The target is a bacterial redox protein, or possibly one domain of it.

Target sequence: MATITATYLGDLRVESVHVASGARLITDAPVDNNGKGEGFSPTDLCATALASCAMTIIGIYGKMHDVDVTGTSIEVTKTMSANPRRIGKLEVVFTMPDREYTDKQKTMIERAAHTCPVHLSLHPDVEQVFTFHWKR

Starting nanobody, numbered sequentially along the chain: QVQLAETGGGLVQPGGARTLSCAASESIEDFFLTGWYRQAPGKPRELVAEILLNDAINYGDSLKGRFTISRDNAANTVNLQMNNLAPEDTALYYCNALVFKGSNFYEYWGQGTQVTVSS

Co-folded model of the target and the binder:
């Protein structure tokens, strides 16, 4: 059984379906690659996947150790490279909730983020930068 | 189901050393987290050490550098080297693991191995 099915809709748009759940998403080419810029591009999904994967791992580690990270906000900056056109850099900034965390908790949360499968799966030439802003 | 089996417990003299070993029924190279906990009589279970998939290590606060956790991929074990043991280290030592299976994570525990430090 396939994990994902997809259909080309024309106009550089693709609809993908997660087979087990029925969840859907549509990709569109970015404006600088002759798309309409009305949604996520395929490389935007890579950026989103990295951020959400790392955040999921942080959540799992936190739950295991009774460290509440609910309300973490994330900003991702994707920088493209040329020759050939590809993702060159993904910068992921985590703004952690306004709660008290020990230095050890901060250290282990930051280290845990780097264990996520997407981080480990991207081509090694993609620069991945994780930055954490701790309010306390 | 992942199964974890602890070995290496027993009676040890104060100041002595002992290595505990946790053998897993599946490859430990893919475990998100593997760790050692201990529970002394009348006390809550406490973290001794844990090691993440990327080799990040966390030690419990009370160990003062006397214990070392390591992963042995060839033996498929996660080991706890304990040095300079004292009576307060007497406890039942448990191995645990956190493993992704499909879209969920599952926590597994061993049966435990007793370490007793004689006076």
């Amino acid at each position: 059984m396939a994990t994902i099915t997809a259909t080309y809709l024309g106009d550089l748009r693709v609809e993908s379906v997660h087979v087990a759940s029925g969840a859907r998403l549509i990709t569109d080419a970015p404006v600088d690659n002759n798309g309409k810029g009305e949604g996520f591009s395929p490389t935007d999904l890579c950026a989103t996947a990295l951020a959400s994967c790392a955040m999921t791992i942080i959540g799992i580690y936190g739950k295991m150790h009774d460290v509440d990270v609910t309300g973490t906000s994330i900003e991702v900056t994707k920088t493209m490279s040329a020759n050939p056109r590809r993702i060159g850099k993904l910068e992921v900034v985590f703004t952690m909730p306004d709660r008290e965390y020990t230095d050890k908790q901060k250290t282990m949360i930051e280290r845990a983020a780097h264990t996520c499968p997407v981080h480990l799966s991207l081509h090694p030439d993609v620069e991945q930068v994780f930055t954490f802003h701790w309010k306390r | 189901q992942v199964q974890l089996a602890e070995t290496g417990g027993g009676l040890v003299q104060p100041g002595g050393a002992r290595t505990l070993s946790c053998a897993a029924s599946e490859s430990i190279e893919d475990f998100f987290l593997t760790g050692w906990y201990r529970q002394a009589p009348g006390k809550p279970r406490e973290l001794v050490a844990e090691i993440l998939l990327n080799d990040a290590i966390n030690y419990g606060d009370s160990l003062k550098g006397r214990f070392t956790i390591s992963r042995d991929n060839a033996a498929n074990t996660v080991n706890l080297q304990m040095n300079n043991l004292a009576p307060e280290d007497t406890a039942l030592y448990y191995c645990n693991a956190l493993v992704f299976k499909g879209s969920n994570f599952y926590e597994y525990w061993g049966q435990g191995t007793q370490v007793t430090v004689s006076s």

All structures and binding outcomes here are computational estimates, and none has been measured.

The first step is N58F in the binder's CDR2, and predicted affinity decreases. Asn58 rests against the target's Met108, while phenylalanine also reaches the target's Tyr61 and Thr107. However, the binder's Leu52 loses its own contact with Met108, so the ring may be gaining surface at a neighbour's expense.

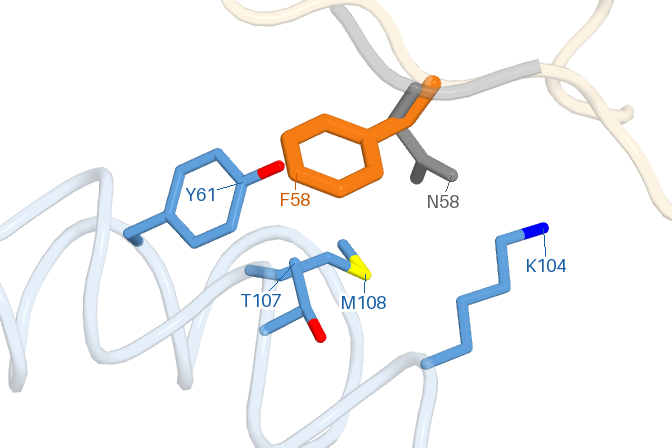
N58F beside the target's Tyr61, Lys104, Thr107 and Met108, with the old side chain gray, the new one orange and target residues blue. Dashes in these pictures mark polar contacts in a single prediction; the text counts only contacts that most of the models share.

The next step combines L33M in CDR1 with L98K and E107F in CDR3. The modelled interaction gets much weaker, and no reliable binding arrangement emerges. In the running best, the binder's Leu33 lies against the target's Tyr61 and Met64, Leu98 also meets Met64, and Glu107 only grazes it. A charged lysine could be costly beside this nonpolar surface, but the three effects cannot be separated.

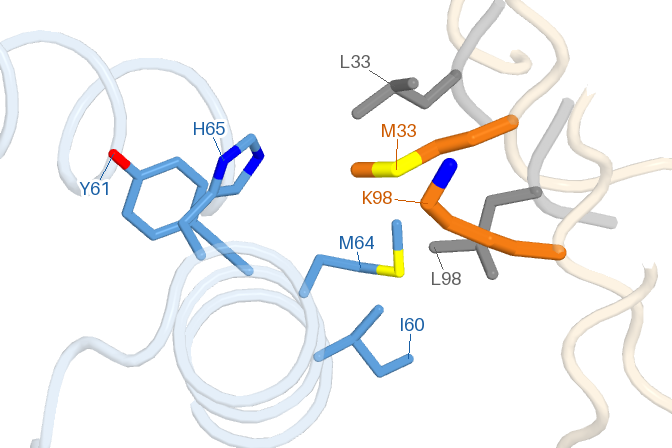
L33M and L98K with the target's Ile60, Tyr61, Met64 and His65.

With L98A alone, the binder is predicted to bind more tightly, and this becomes the running best. Alanine still touches the target's Met64. The binder's Phe105 now reaches Met64 too, and its Phe32 and Leu52 gain the target's Tyr61, although Leu52 lets go of the target's Thr115. A smaller side chain seems to let the surrounding residues settle against the helix.

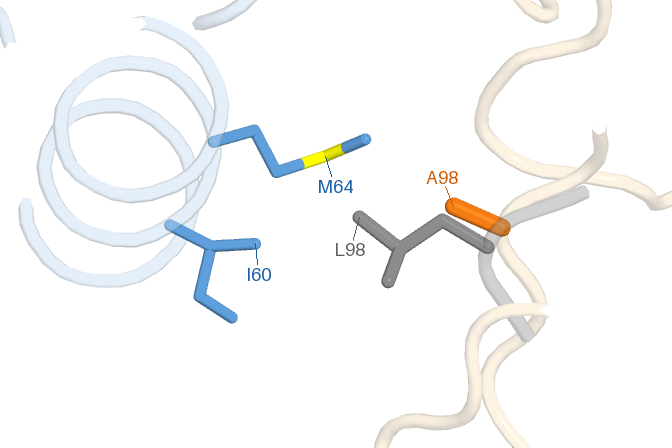
L98A with the target's Ile60 and Met64.

Y59N in CDR2 leaves predicted affinity essentially unchanged and is not kept. Both residues hydrogen-bond to the target's Lys104 through their backbone, which probably explains why the side chain matters little. New contacts from the binder's Glu50 to the target's His65, and from its Asn58 to the target's Tyr61, bring no net gain.

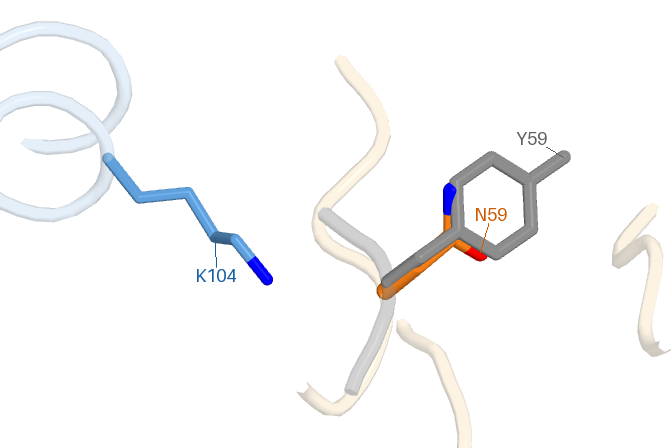
Y59N with the target's Lys104.

After L52R in CDR2, predicted affinity decreases sharply and the model cannot place the binder with confidence. Leu52 had been nestled against the target's Tyr61, Met108 and Ala112. Arginine is probably too long and polar for that site, and it would bring a positive charge near the target's Arg111.

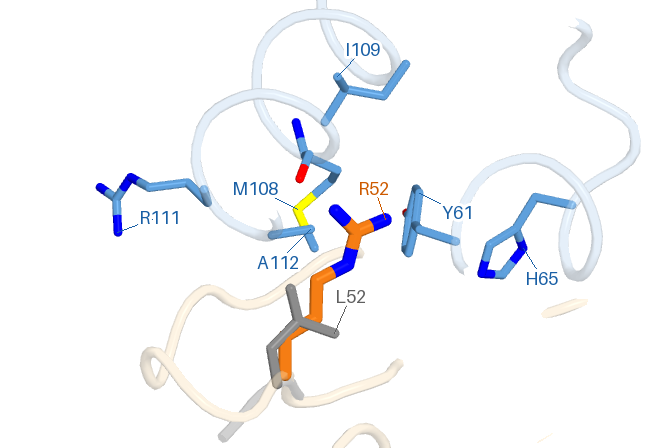
L52R laid onto the earlier design's pose, with the target's Tyr61, His65, Met108, Ile109, Arg111 and Ala112.

The following step joins L53F and I57Y in CDR2 with F100Y in CDR3. This variant is predicted to bind far more weakly, with no dependable pose. Beforehand, the binder's Leu53 lies by the target's Thr115, its Ile57 brushes the target's Met108, and its Phe100 covers the target's Ile57 and Ile60. Added bulk or a hydroxyl facing those isoleucines could be responsible, but no edit is isolated.

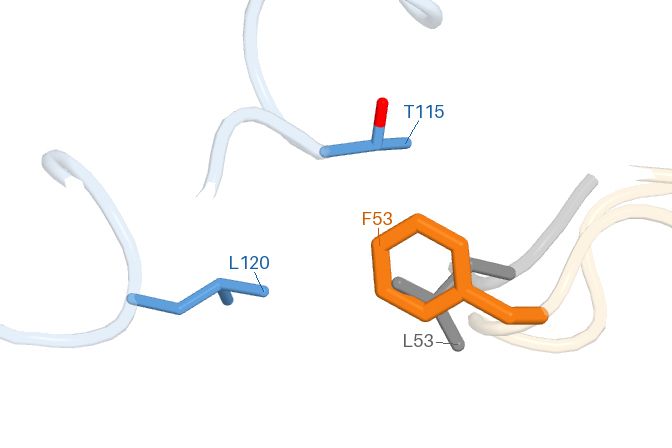
L53F with the target's Thr115 and Leu120.

F32W in CDR1 makes the modelled interaction stronger and is carried forward. Phenylalanine touches the target's Ile57 and Tyr61. Tryptophan keeps both, extends to Ile60 and Met64, and hydrogen-bonds to Thr115. The indole offers a broad nonpolar face and an NH donor, which together appear to outweigh the contact lost between the binder's Leu52 and the target's Tyr61.

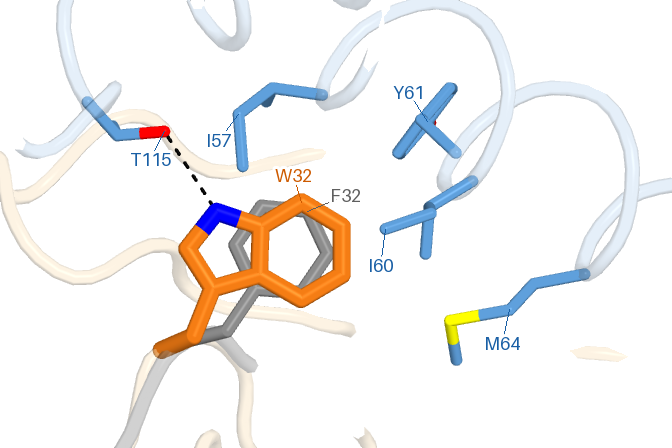
F32W with the target's Ile57, Ile60, Tyr61, Met64 and Thr115.

Predicted affinity increases with L53M, which joins the running best. By this point Leu53 only skims the target's Thr115 and Leu120, whereas methionine packs against Thr115. Its flexible, unbranched chain plausibly follows that surface more closely.

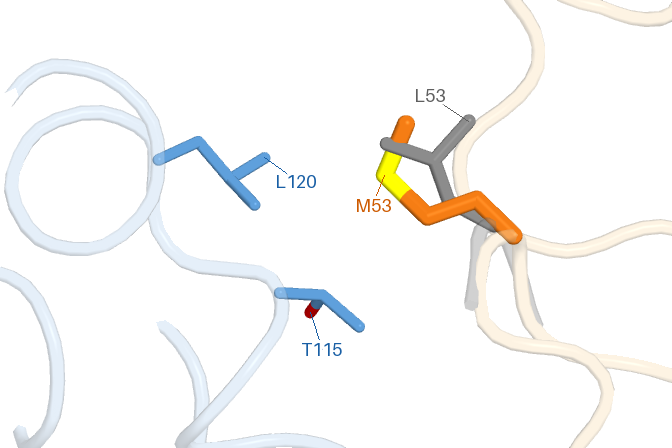
L53M with the target's Thr115 and Leu120.

Next come L52F and Y59T in CDR2 with F105Y in CDR3, and the modelled interaction gets much weaker. Thr59 preserves the backbone bond to the target's Lys104, and Tyr105 still meets the target's Ile60 and Met64. Phe52 keeps the target's Met108 and Ala112 but trades Arg111 for Tyr61 and Thr115. The binder's Met53 loses Thr115, and its Asn54 loses its hydrogen bonds to Arg111, while its Ile57 gains a backbone bond there. The larger ring may displace CDR2, though the other edits could contribute.

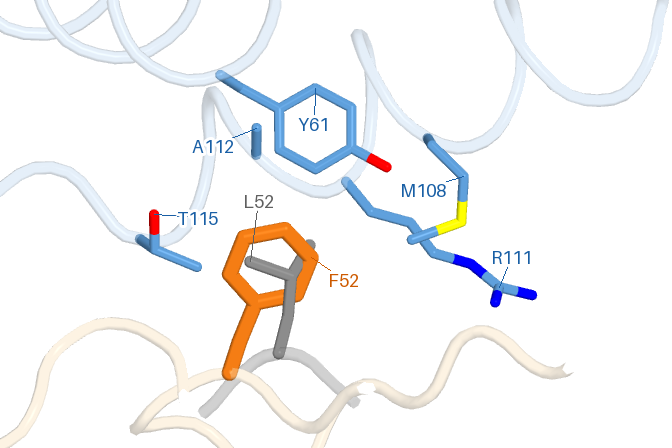
L52F with the target's Tyr61, Met108, Arg111, Ala112 and Thr115.

Combining L52D and N58D in CDR2 with E107M in CDR3 causes a large decrease in predicted affinity and leaves the pose uncertain. The binder's Leu52 and Asn58 both lie against the target's Met108, while Glu107 hardly reaches the target's Met64. Two carboxylates beside a methionine would probably be costly to strip of water, although this step cannot apportion the loss.

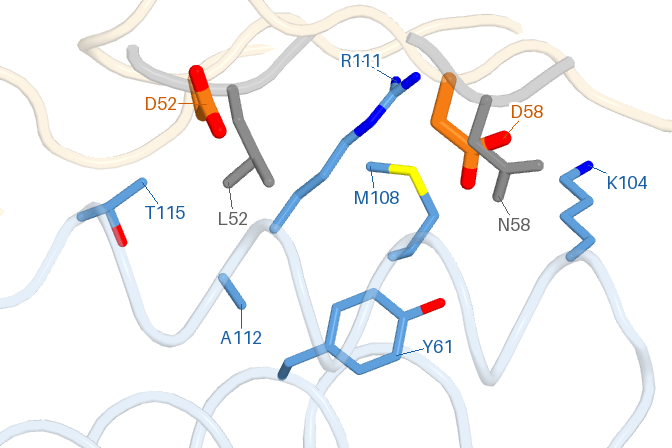
N58D and L52D with the target's Tyr61, Lys104, Met108, Arg111, Ala112 and Thr115.

With L52T, the binder is predicted to bind much more weakly. Leucine spans the target's Met108, Arg111 and Ala112, but threonine just grazes Met108. The binder's Glu50 also stops packing against the target's Tyr61, while its Trp32 gains packing on the target's Thr115. The short, polar side chain appears to leave the site underfilled.

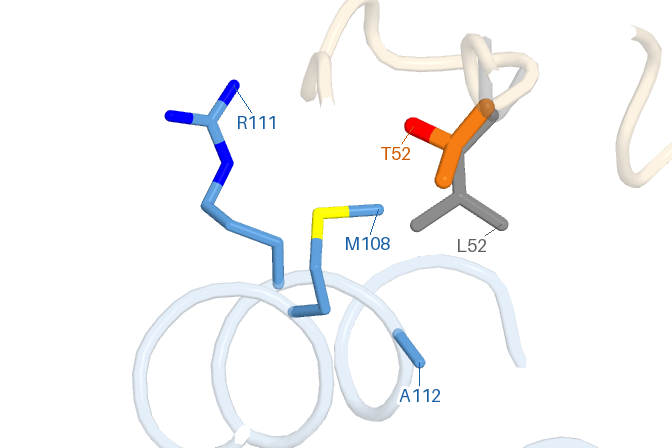
L52T with the target's Met108, Arg111 and Ala112.

L52I also makes the modelled interaction far weaker. Isoleucine keeps the target's Met108 and Ala112 and exchanges Arg111 for Tyr61 and Thr115. Meanwhile, the binder's Asn54 loses a backbone bond to Arg111, and its Phe105 leaves the target's Met64. Isoleucine matches leucine in size but branches nearer the backbone, which suggests that this site selects for shape as well as hydrophobicity.

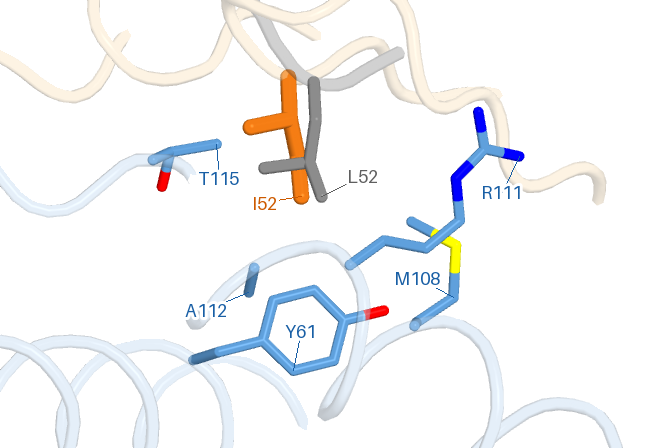
L52I with the target's Tyr61, Met108, Arg111, Ala112 and Thr115.

The next edit is E50Q in CDR2, and predicted affinity decreases steeply. Glu50 hydrogen-bonds to the target's Tyr61 and His65 and packs against both, as well as Met108. Glutamine retains only the Tyr61 bond. The binder's Tyr37 takes up His65, but its Leu52 shifts from Met108 to Thr115, and its Asn54 loses its bonds to the target's Arg111. A neutral amide apparently cannot stand in for a carboxylate that accepts hydrogen bonds on both oxygens.

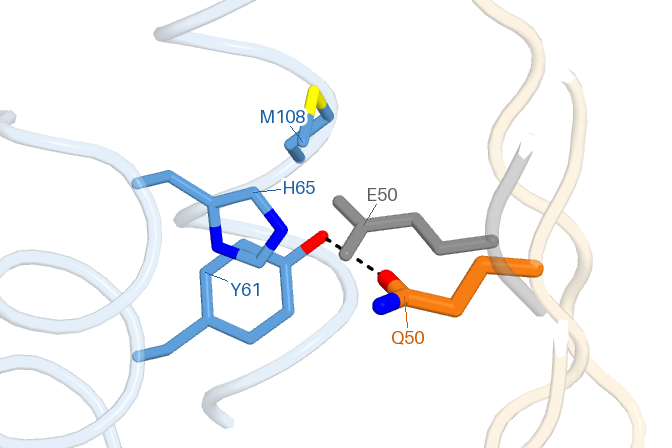
E50Q with the target's Tyr61, His65 and Met108.

I57V in CDR2, made together with S103D and E107Q in CDR3, increases predicted affinity, and all three enter the running best. The binder's residue 57 still only brushes the target's Met108, its residue 107 still only brushes Met64, and its residue 103 has no lasting target contact in either form. The contacts do not explain the gain, and no single edit can be credited.

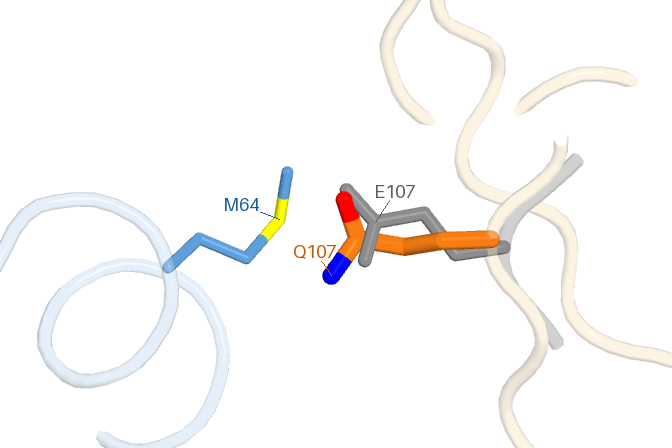
E107Q with the target's Met64.

The E50M variant is predicted to bind far more weakly. Methionine preserves the packing against the target's Tyr61, His65 and Met108 but forms neither hydrogen bond. The binder's Ala56 also loses Met108, while its Trp32 gains packing on the target's Thr115. Taken with E50Q, this suggests that the position depends on glutamate's charged pair of acceptors, and that filling the space is not enough.

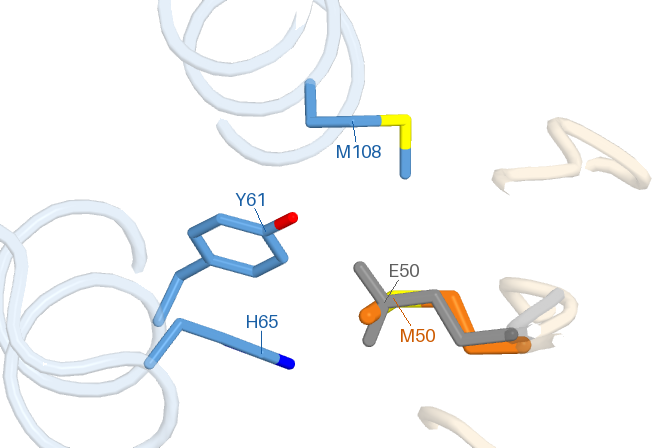
E50M with the target's Tyr61, His65 and Met108.

L33H in CDR1, N54V in CDR2 and F100Y in CDR3 together make the modelled interaction much weaker, and no trustworthy pose results. Histidine brings polarity to where Leu33 met the target's Tyr61 and Met64. Valine lacks the amide with which Asn54 bonds to the backbone of the target's Arg111. Tyrosine adds a hydroxyl near the target's Ile57 and Ile60. Any of these could contribute.

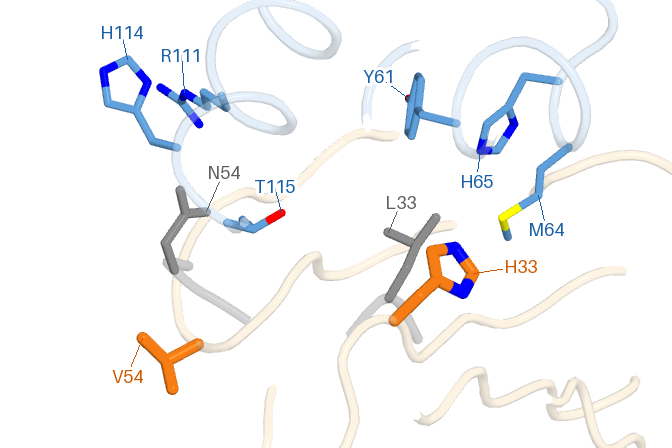
L33H and N54V with the target's Tyr61, Met64, His65, Arg111, His114 and Thr115.

With N96G in CDR3, predicted affinity decreases. Asn96 makes only glancing contact with the target's Met64, and glycine makes no steady contact. So small a change hardly explains the result, though glycine may loosen the base of the loop.

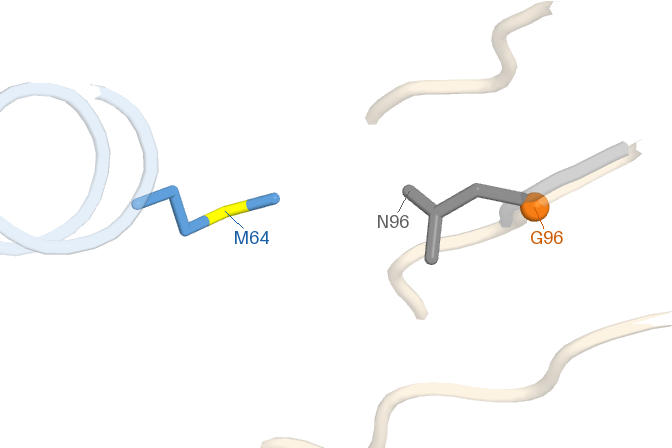
N96G with the target's Met64.

The best design overall carries F32W, L53M, I57V, L98A, S103D and E107Q. It is predicted to bind much more tightly than the starting nanobody, with a confidently modelled interface.

Final sequence: QVQLAETGGGLVQPGGARTLSCAASESIEDFWLTGWYRQAPGKPRELVAEILMNDAVNYGDSLKGRFTISRDNAANTVNLQMNNLAPEDTALYYCNAAVFKGDNFYQYWGQGTQVTVSS

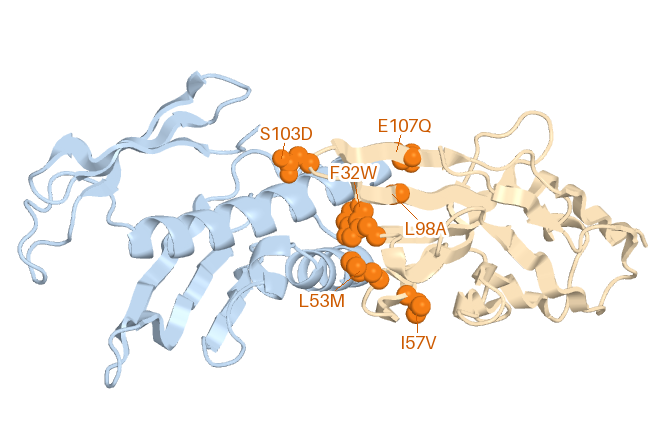
The final complex, with the target pale blue, the binder pale orange and side chains that differ from the start as orange spheres.

The predictions favor a binder that covers two helical patches on this target. Against the target's Ile57, Ile60, Tyr61 and Met64, they favor nonpolar packing from the binder's Trp32, Leu33, Phe100 and Phe105, with a small alanine at 98. Against the target's Met108, Arg111 and Ala112, they favor leucine specifically at binder position 52, with a flexible methionine at 53 reaching the target's Thr115.

Among polar contacts, the clearest predicted preference is for glutamate at binder position 50, bonding to the target's Tyr61 and His65. The best model also keeps hydrogen bonds from the binder's Trp32 to Thr115 and from its Asn54 to Arg111. The target's Lys104 pairs with the binder's framework Asp61 and with the backbone of binder residue 59, whose side chain tolerates asparagine.

The predictions argue against neutralizing the binder's Glu50, changing the size, branching or charge of its Leu52, or placing phenylalanine at 58 or glycine at 96. Added polarity at binder positions 33, 98 and 100 also looks unfavorable, though that evidence comes only from combined edits.